Reshaping a nanobody against Asp3

The binder, a nanobody, covered a patch of beta strands and neighboring loops on the accessory Sec system protein Asp3 from the Terrabacteria group. On this surface, greasy leucine and isoleucine side chains lay beside charged and polar ones. All structures and binding changes described here were predicted by computer, not observed in the laboratory.

Target sequence, possibly one domain of the protein: MSRASWTVFWNEYSSDTYLYGSQIDYEAKNNVHFKNELMPPGTIIKQWYSLTNYQAQRIEPSLPIIDGESKYRIKVNVETPDERGYLIRLVFLDRYEREAGDFTVRGKEAEFSCPLKTYSYRMQLINAGMKEFIFHSVIIEEI

Starting nanobody: QVQLVESGGGLVQPGRSLRLSCAASGYTISQSSMAWYRQAPGKQRELVASIYNGGITLYADSVKGRFTISRDNGKNTVYLQMNSLKPEDTAVYYCNVIASKYWGQGTQVTVSS

A model of the two together, with the target as the first chain:
Amino acid sequence: MSRASWTVFWNEYSSDTYLYGSQIDYEAKNNVHFKNELMPPGTIIKQWYSLTNYQAQRIEPSLPIIDGESKYRIKVNVETPDERGYLIRLVFLDRYEREAGDFTVRGKEAEFSCPLKTYSYRMQLINAGMKEFIFHSVIIEEI
Amino acid sequence: QVQLVESGGGLVQPGRSLRLSCAASGYTISQSSMAWYRQAPGKQRELVASIYNGGITLYADSVKGRFTISRDNGKNTVYLQMNSLKPEDTAVYYCNVIASKYWGQGTQVTVSS
């Protein structure tokens, strides 16, 4: 009966966050207020990783492990006046860190599976026109 | 091997239109996110338009309402329709597979009276 579910929060690693001109208030792990009126569309605001080289990067992985034989649901909990102002993009990588595919979430919920060659993946919050938002979480669950 | 080949650039008068094409070989674009960038002399390369897997499009503020990115998966080709061209659009335009090393050679667009 149980299915795996993971809640992904905004961690405070500066190396994976777009900081230039950004005002960020880390009120709680599930309530991060971000404002930047100057970032261009297409800017990656923040990136999360399923796998890191901790010795080289000093970043802990924050995405759950997934496999190519399962299907998943992603739920996006972001508040913004411009609901079309952001994208969530999953980038799937093979064991040589080459792009094996990607998936872009339109709206607040989508179902996905990954290519069978997938070794790791990244999640990107991409600016699509919004200037201010509150990030609560992204939920990834097995279905 | 992967190749991206841009075409359709040229010299045009302000207010006219051009359509750029980016033909891919050795790479299937139907499952990928693609972008057009441009670089004017002495300036940094900037995003013009992107089309993500699933059909979502983004545009630089300076081209919104005038430019349209699209693709034809049957021809493995990405397009940039450029209407109401301005002298400020003068640049070399590059096609790119987003977040990858795969770039085209560029095609020159010159908008001048």

Numbering runs sequentially along each chain, without an antibody scheme. At the start, the binder's CDR2 loop supplied the packing: Tyr52, Ile56 and Leu58 gathered around the target's Leu87. The binder's Ser33 and Asn53 both hydrogen-bonded to the target's Asp102. Each design made one swap in the running best, initially this starting sequence.

Asparagine in place of the binder's Gln31, in CDR1, left predicted binding about where it was. Both amides only brushed the target's Asp102, so shortening the side chain probably mattered little. Elsewhere, the binder's Ile98 came to rest against the target's Arg89, without evident benefit. Gln31 stayed.

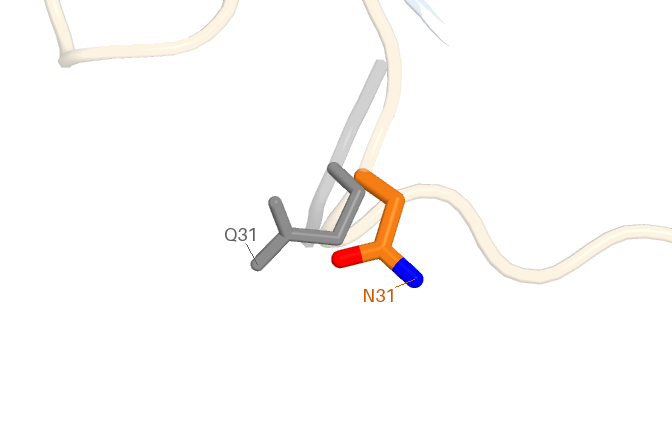
Asparagine in place of Gln31, with no target residue near enough to draw; close-ups show old side chains gray, new ones orange and target residues blue. Dashes in these pictures mark polar contacts in a single prediction; the text follows the consensus of the predictions, so the two can differ.

Compared with the running best, the binder carrying aspartate in place of Tyr52 showed a predicted loss of affinity. The tyrosine had lain against the target's Leu87, Arg89, Thr104 and Ile126, whereas the variant could not be placed reliably. A short carboxylate probably could not replace a ring on this partly greasy surface, even with an arginine nearby.

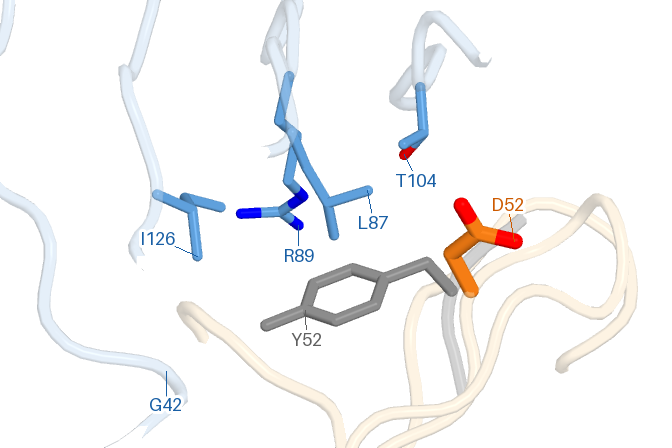
Aspartate in place of Tyr52, laid onto the earlier pose, with the target's Leu87, Arg89, Thr104 and Ile126.

When glutamate was introduced in place of Tyr52, the computed verdict was impairment, and the binding position was uncertain. Glutamate reaches farther than aspartate, but it likewise offers charge where the target's Leu87 and Ile126 had met a flat aromatic face. Tyr52 was retained.

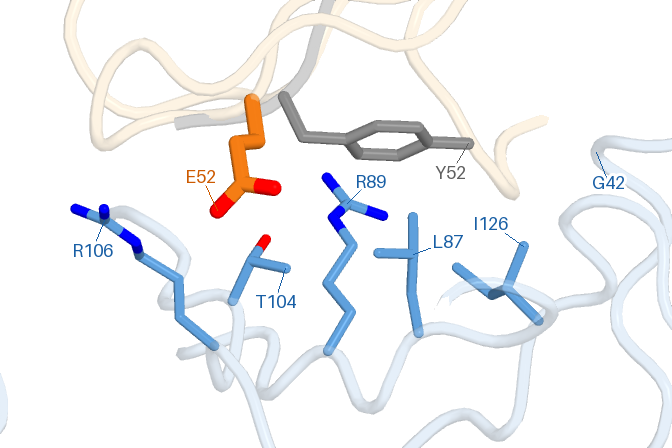
Glutamate in place of Tyr52, with the target's Leu87, Arg89, Thr104 and Ile126.

With serine in place of the binder's Tyr59, in CDR2, the modelled grip loosened. The tyrosine had only grazed the target's Pro41, and no dependable pose emerged for the variant. So faint a contact did not explain the loss.

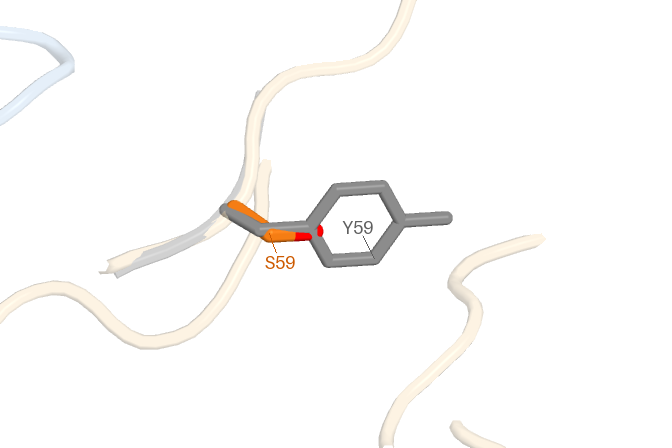
Serine in place of Tyr59, with no target residue near enough to draw.

Predicted binding went down with histidine in place of Tyr59, and the arrangement of the complex was unresolved. Histidine kept an aromatic ring, though a smaller and more polar one. Since the tyrosine hardly met the target, it may have served the nanobody's own structure. It stayed.

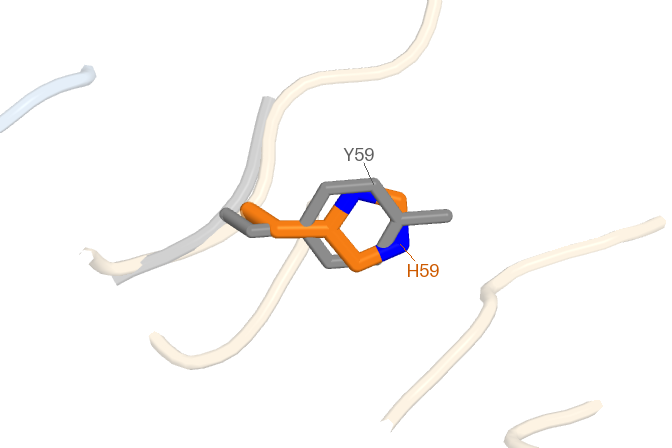
Histidine in place of Tyr59, laid onto the earlier pose, with no target residue near enough to draw.

Arginine in place of the binder's Ala99, in CDR3, shifted computed binding unfavorably. Alanine had sat at the fringe of the target's Arg89, while the variant found no convincing fit. A long, positive side chain could have crowded that arginine and repelled it, and the swap was dropped.

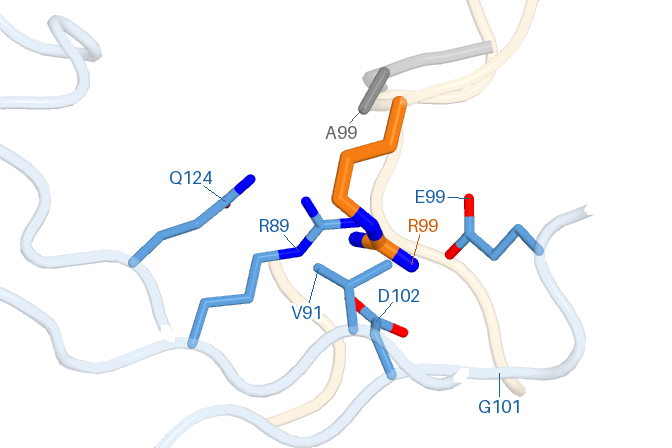
Arginine in place of the binder's Ala99, laid onto the earlier pose, with the target's Arg89, Val91, Glu99 and Gln124.

The binder carrying tryptophan in place of Tyr52 showed lower predicted affinity than the running best. Its placement was doubtful, despite the aromatic side chain. Taken with the two acidic swaps, this suggested that the space among the target's Leu87, Arg89, Thr104 and Ile126 suited tyrosine's particular size and shape.

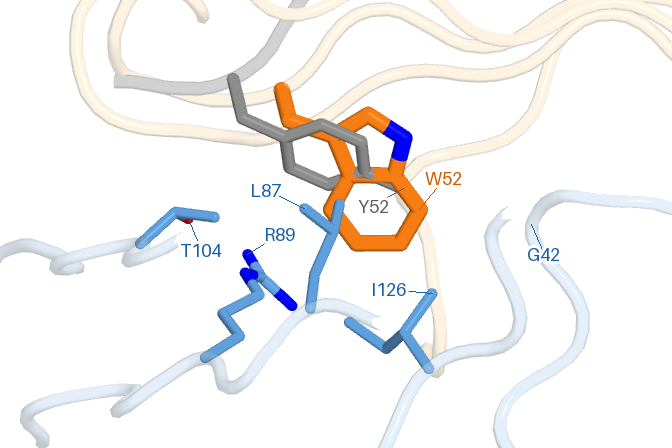
Tryptophan in place of Tyr52, with the target's Leu87, Arg89, Thr104 and Ile126.

For valine in place of the binder's Asn53, in CDR2, the modelled verdict was impairment. Asparagine had hydrogen-bonded to the backbone of the target's Asp102, and the variant lacked a trustworthy pose. Valine's side chain cannot form hydrogen bonds, which probably left that polar strand without a partner. It was not kept.

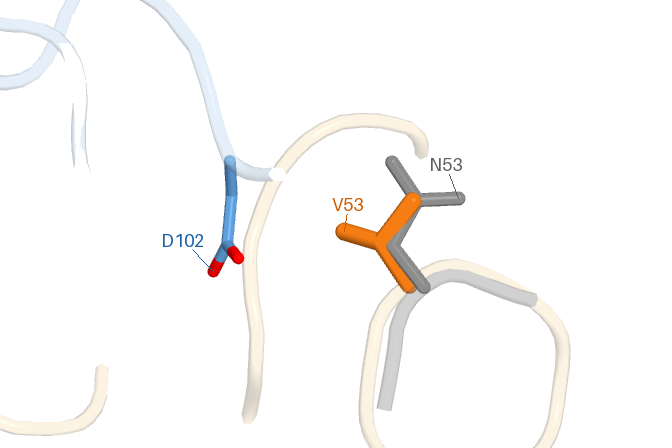
Valine in place of Asn53, with the target's Asp102.

The predicted grip loosened with histidine in place of the binder's Ser33, in CDR1. Serine had hydrogen-bonded to the target's Asp102, but the variant's position remained unsettled. Histidine can also donate a hydrogen bond, so its bulk was the likelier problem. Ser33 remained.

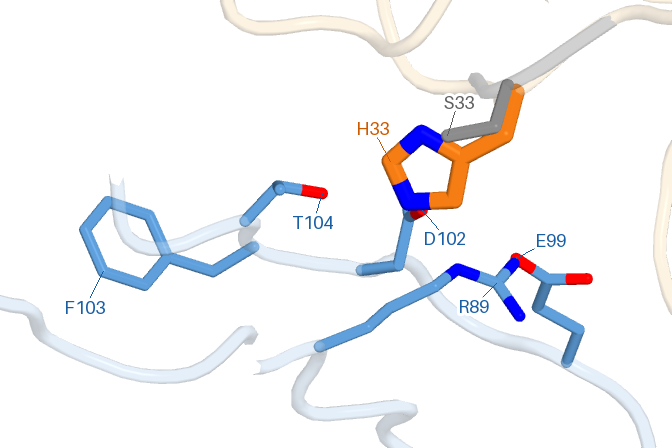
Histidine in place of Ser33, laid onto the earlier pose, with the target's Arg89, Asp102 and Thr104.

With threonine in place of Asn53, computed binding went up sharply. Where asparagine had bonded only to the backbone of the target's Asp102, threonine hydrogen-bonded to both backbone and side chain of Asp102 and Thr104, and also pressed against Asp102. The binder's Tyr27 gained a hydrogen bond to the target's Glu99, and the backbone of the binder's Ser33 gained one to Asp102. Valine has nearly the same shape as threonine, so the hydroxyl probably made the difference. This design became the running best.

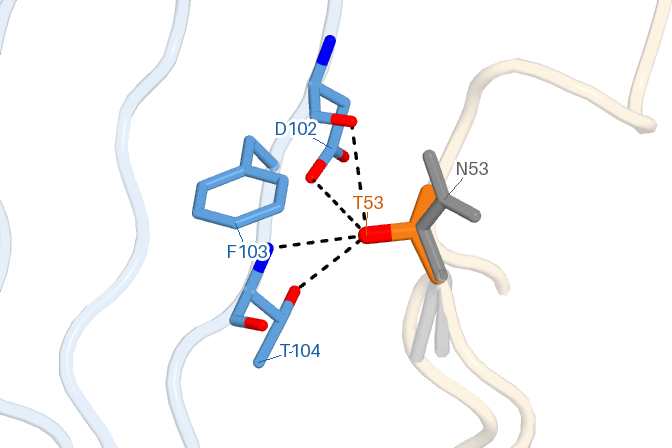
Threonine in place of Asn53, with the target's Asp102, Phe103 and Thr104.

Isoleucine in place of Tyr59, when put into the running best, shifted predicted binding very unfavorably and left no reliable pose. Again, the tyrosine's light touch on the target's Pro41 could not account for it. Small, aromatic and aliphatic replacements had all fared worse, consistent with a structural role for Tyr59.

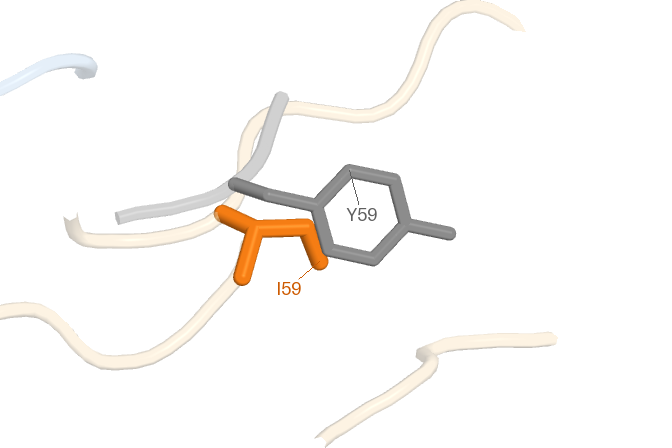
Isoleucine in place of Tyr59, with no target residue near enough to draw.

Against the running best, the binder carrying alanine in place of Ile56 showed a large predicted loss of affinity. This CDR2 isoleucine had nestled against the target's Leu87, Thor104 and Arg106, and the variant could not be positioned with confidence. A lone methyl group was presumably too short to cover the leucine and the carbon-rich parts of its neighbors. Ile56 stayed.

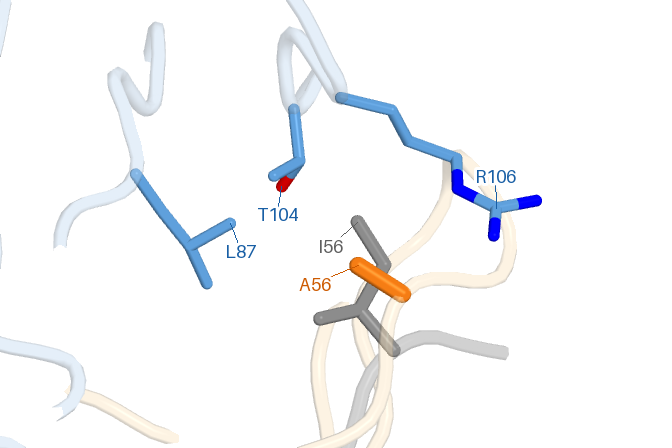
Alanine in place of Ile56, with the target's Leu87, Thr104 and Arg106.

When aspartate was introduced in place of the binder's Gly55, in CDR2, the computed verdict was improvement. Neither residue made a lasting contact with the target, so the contacts did not explain the gain, and an effect on loop shape or overall charge was only a possibility. Asp55 joined Thr53 in the running best.

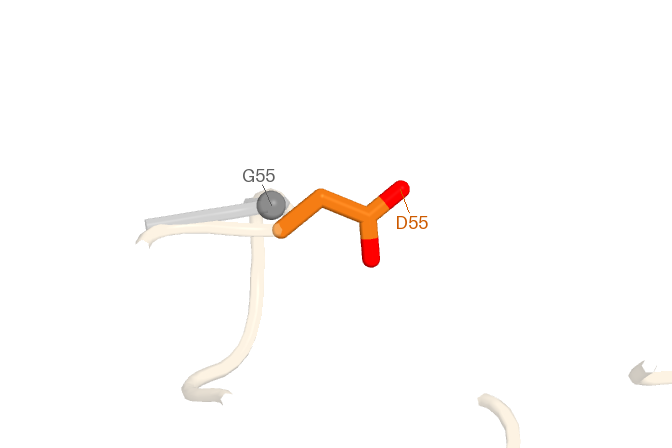
Aspartate in place of Gly55, with no target residue near enough to draw.

The modelled grip loosened with valine in place of the binder's Ala99. In the running best, alanine skimmed the target's Ile44, Arg89 and Gln124, whereas valine leaned on the target's Val91. That new hydrophobic contact did not help, perhaps because the branched side chain was too bulky for the spot. The swap was discarded.

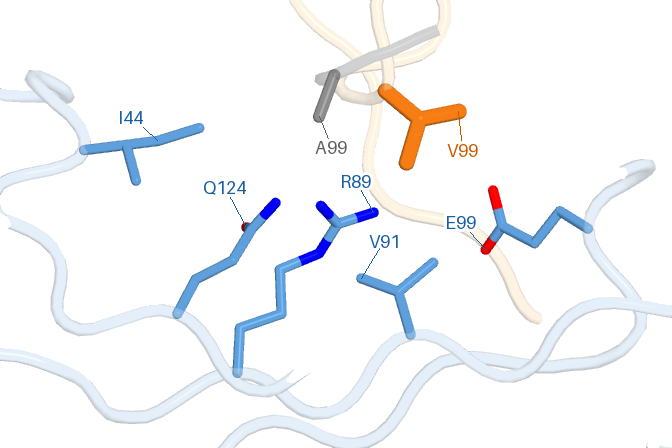
Valine in place of the binder's Ala99, with the target's Ile44, Arg89, Val91 and Gln124.

Predicted binding fell steeply with glutamine in place of Ser33. By now the serine hydrogen-bonded to the target's Arg89 and Asp102, and its backbone also engaged Asp102. The variant had no credible pose. Like histidine, glutamine was polar but probably too large for this close-set network, so Ser33 was kept.

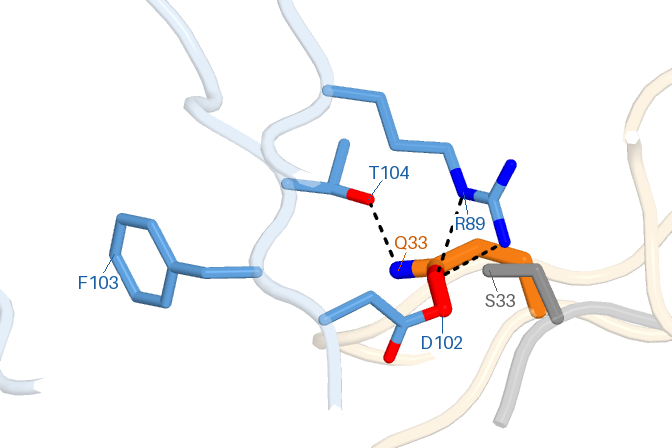
Glutamine in place of Ser33, with the target's Arg89, Asp102 and Thr104.

Serine in place of the binder's Ala99 shifted computed binding favorably. Alanine's glancing contacts gave way to a hydrogen bond with the target's Gln124. Unlike arginine or valine, serine added a polar group with little extra bulk, which seemed to suit the site. This design became the running best.

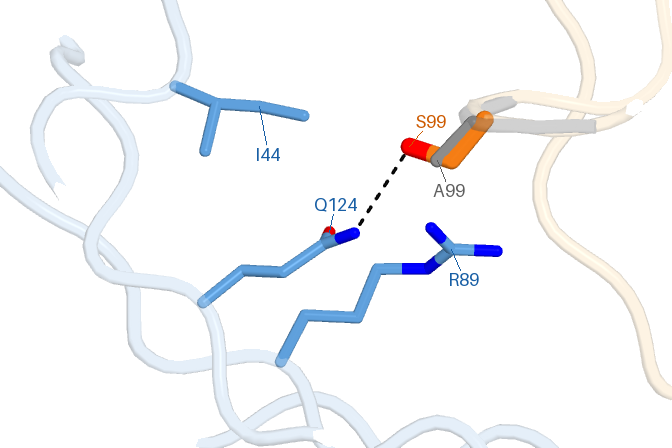
Serine in place of the binder's Ala99, with the target's Ile44, Arg89 and Gln124.

The best design overall carried Thr53, Asp55 and Ser99. It was predicted to bind far better than the starting nanobody, although its modelled interface was only moderately certain.

Final nanobody: QVQLVESGGGLVQPGRSLRLSCAASGYTISQSSMAWYRQAPGKQRELVASIYTGDITLYADSVKGRFTISRDNGKNTVYLQMNSLKPEDTAVYYCNVISSKYWGQGTQVTVSS

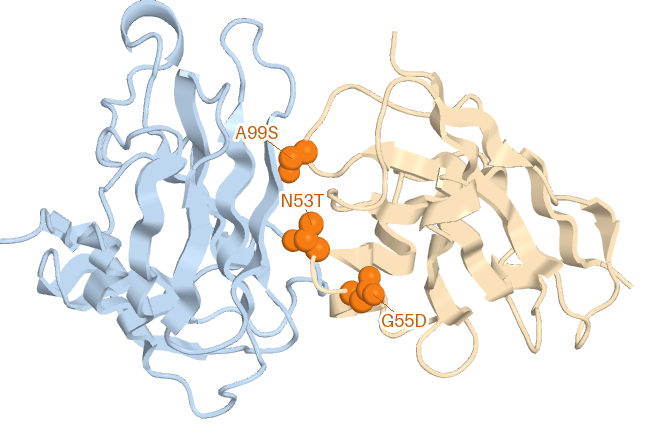
The whole final complex, with the target pale blue, the binder pale orange and side chains that differ from the start as orange spheres.

For this target, the predictions favored a hydrophobic cover over its Leu87, formed by the binder's Tyr52, Ile56 and Leu58. Beside that cover they favored small hydroxyl side chains on the binder: Ser33 for the target's Arg89 and Asp102, Thr53 for Asp102 and Thr104, and Ser99 for Gln124. The binder's Tyr27 and Ile98, which like Leu58 were never varied, added contacts with the target's Glu99 and Arg89, respectively. Tyr59 and Asp55 were also preferred in the binder, for reasons the contacts did not reveal. The predictions argued against extra bulk at binder positions 33 and 99, acids or a larger ring at 52, a purely nonpolar side chain at 53, trimming Ile56 and replacing Tyr59.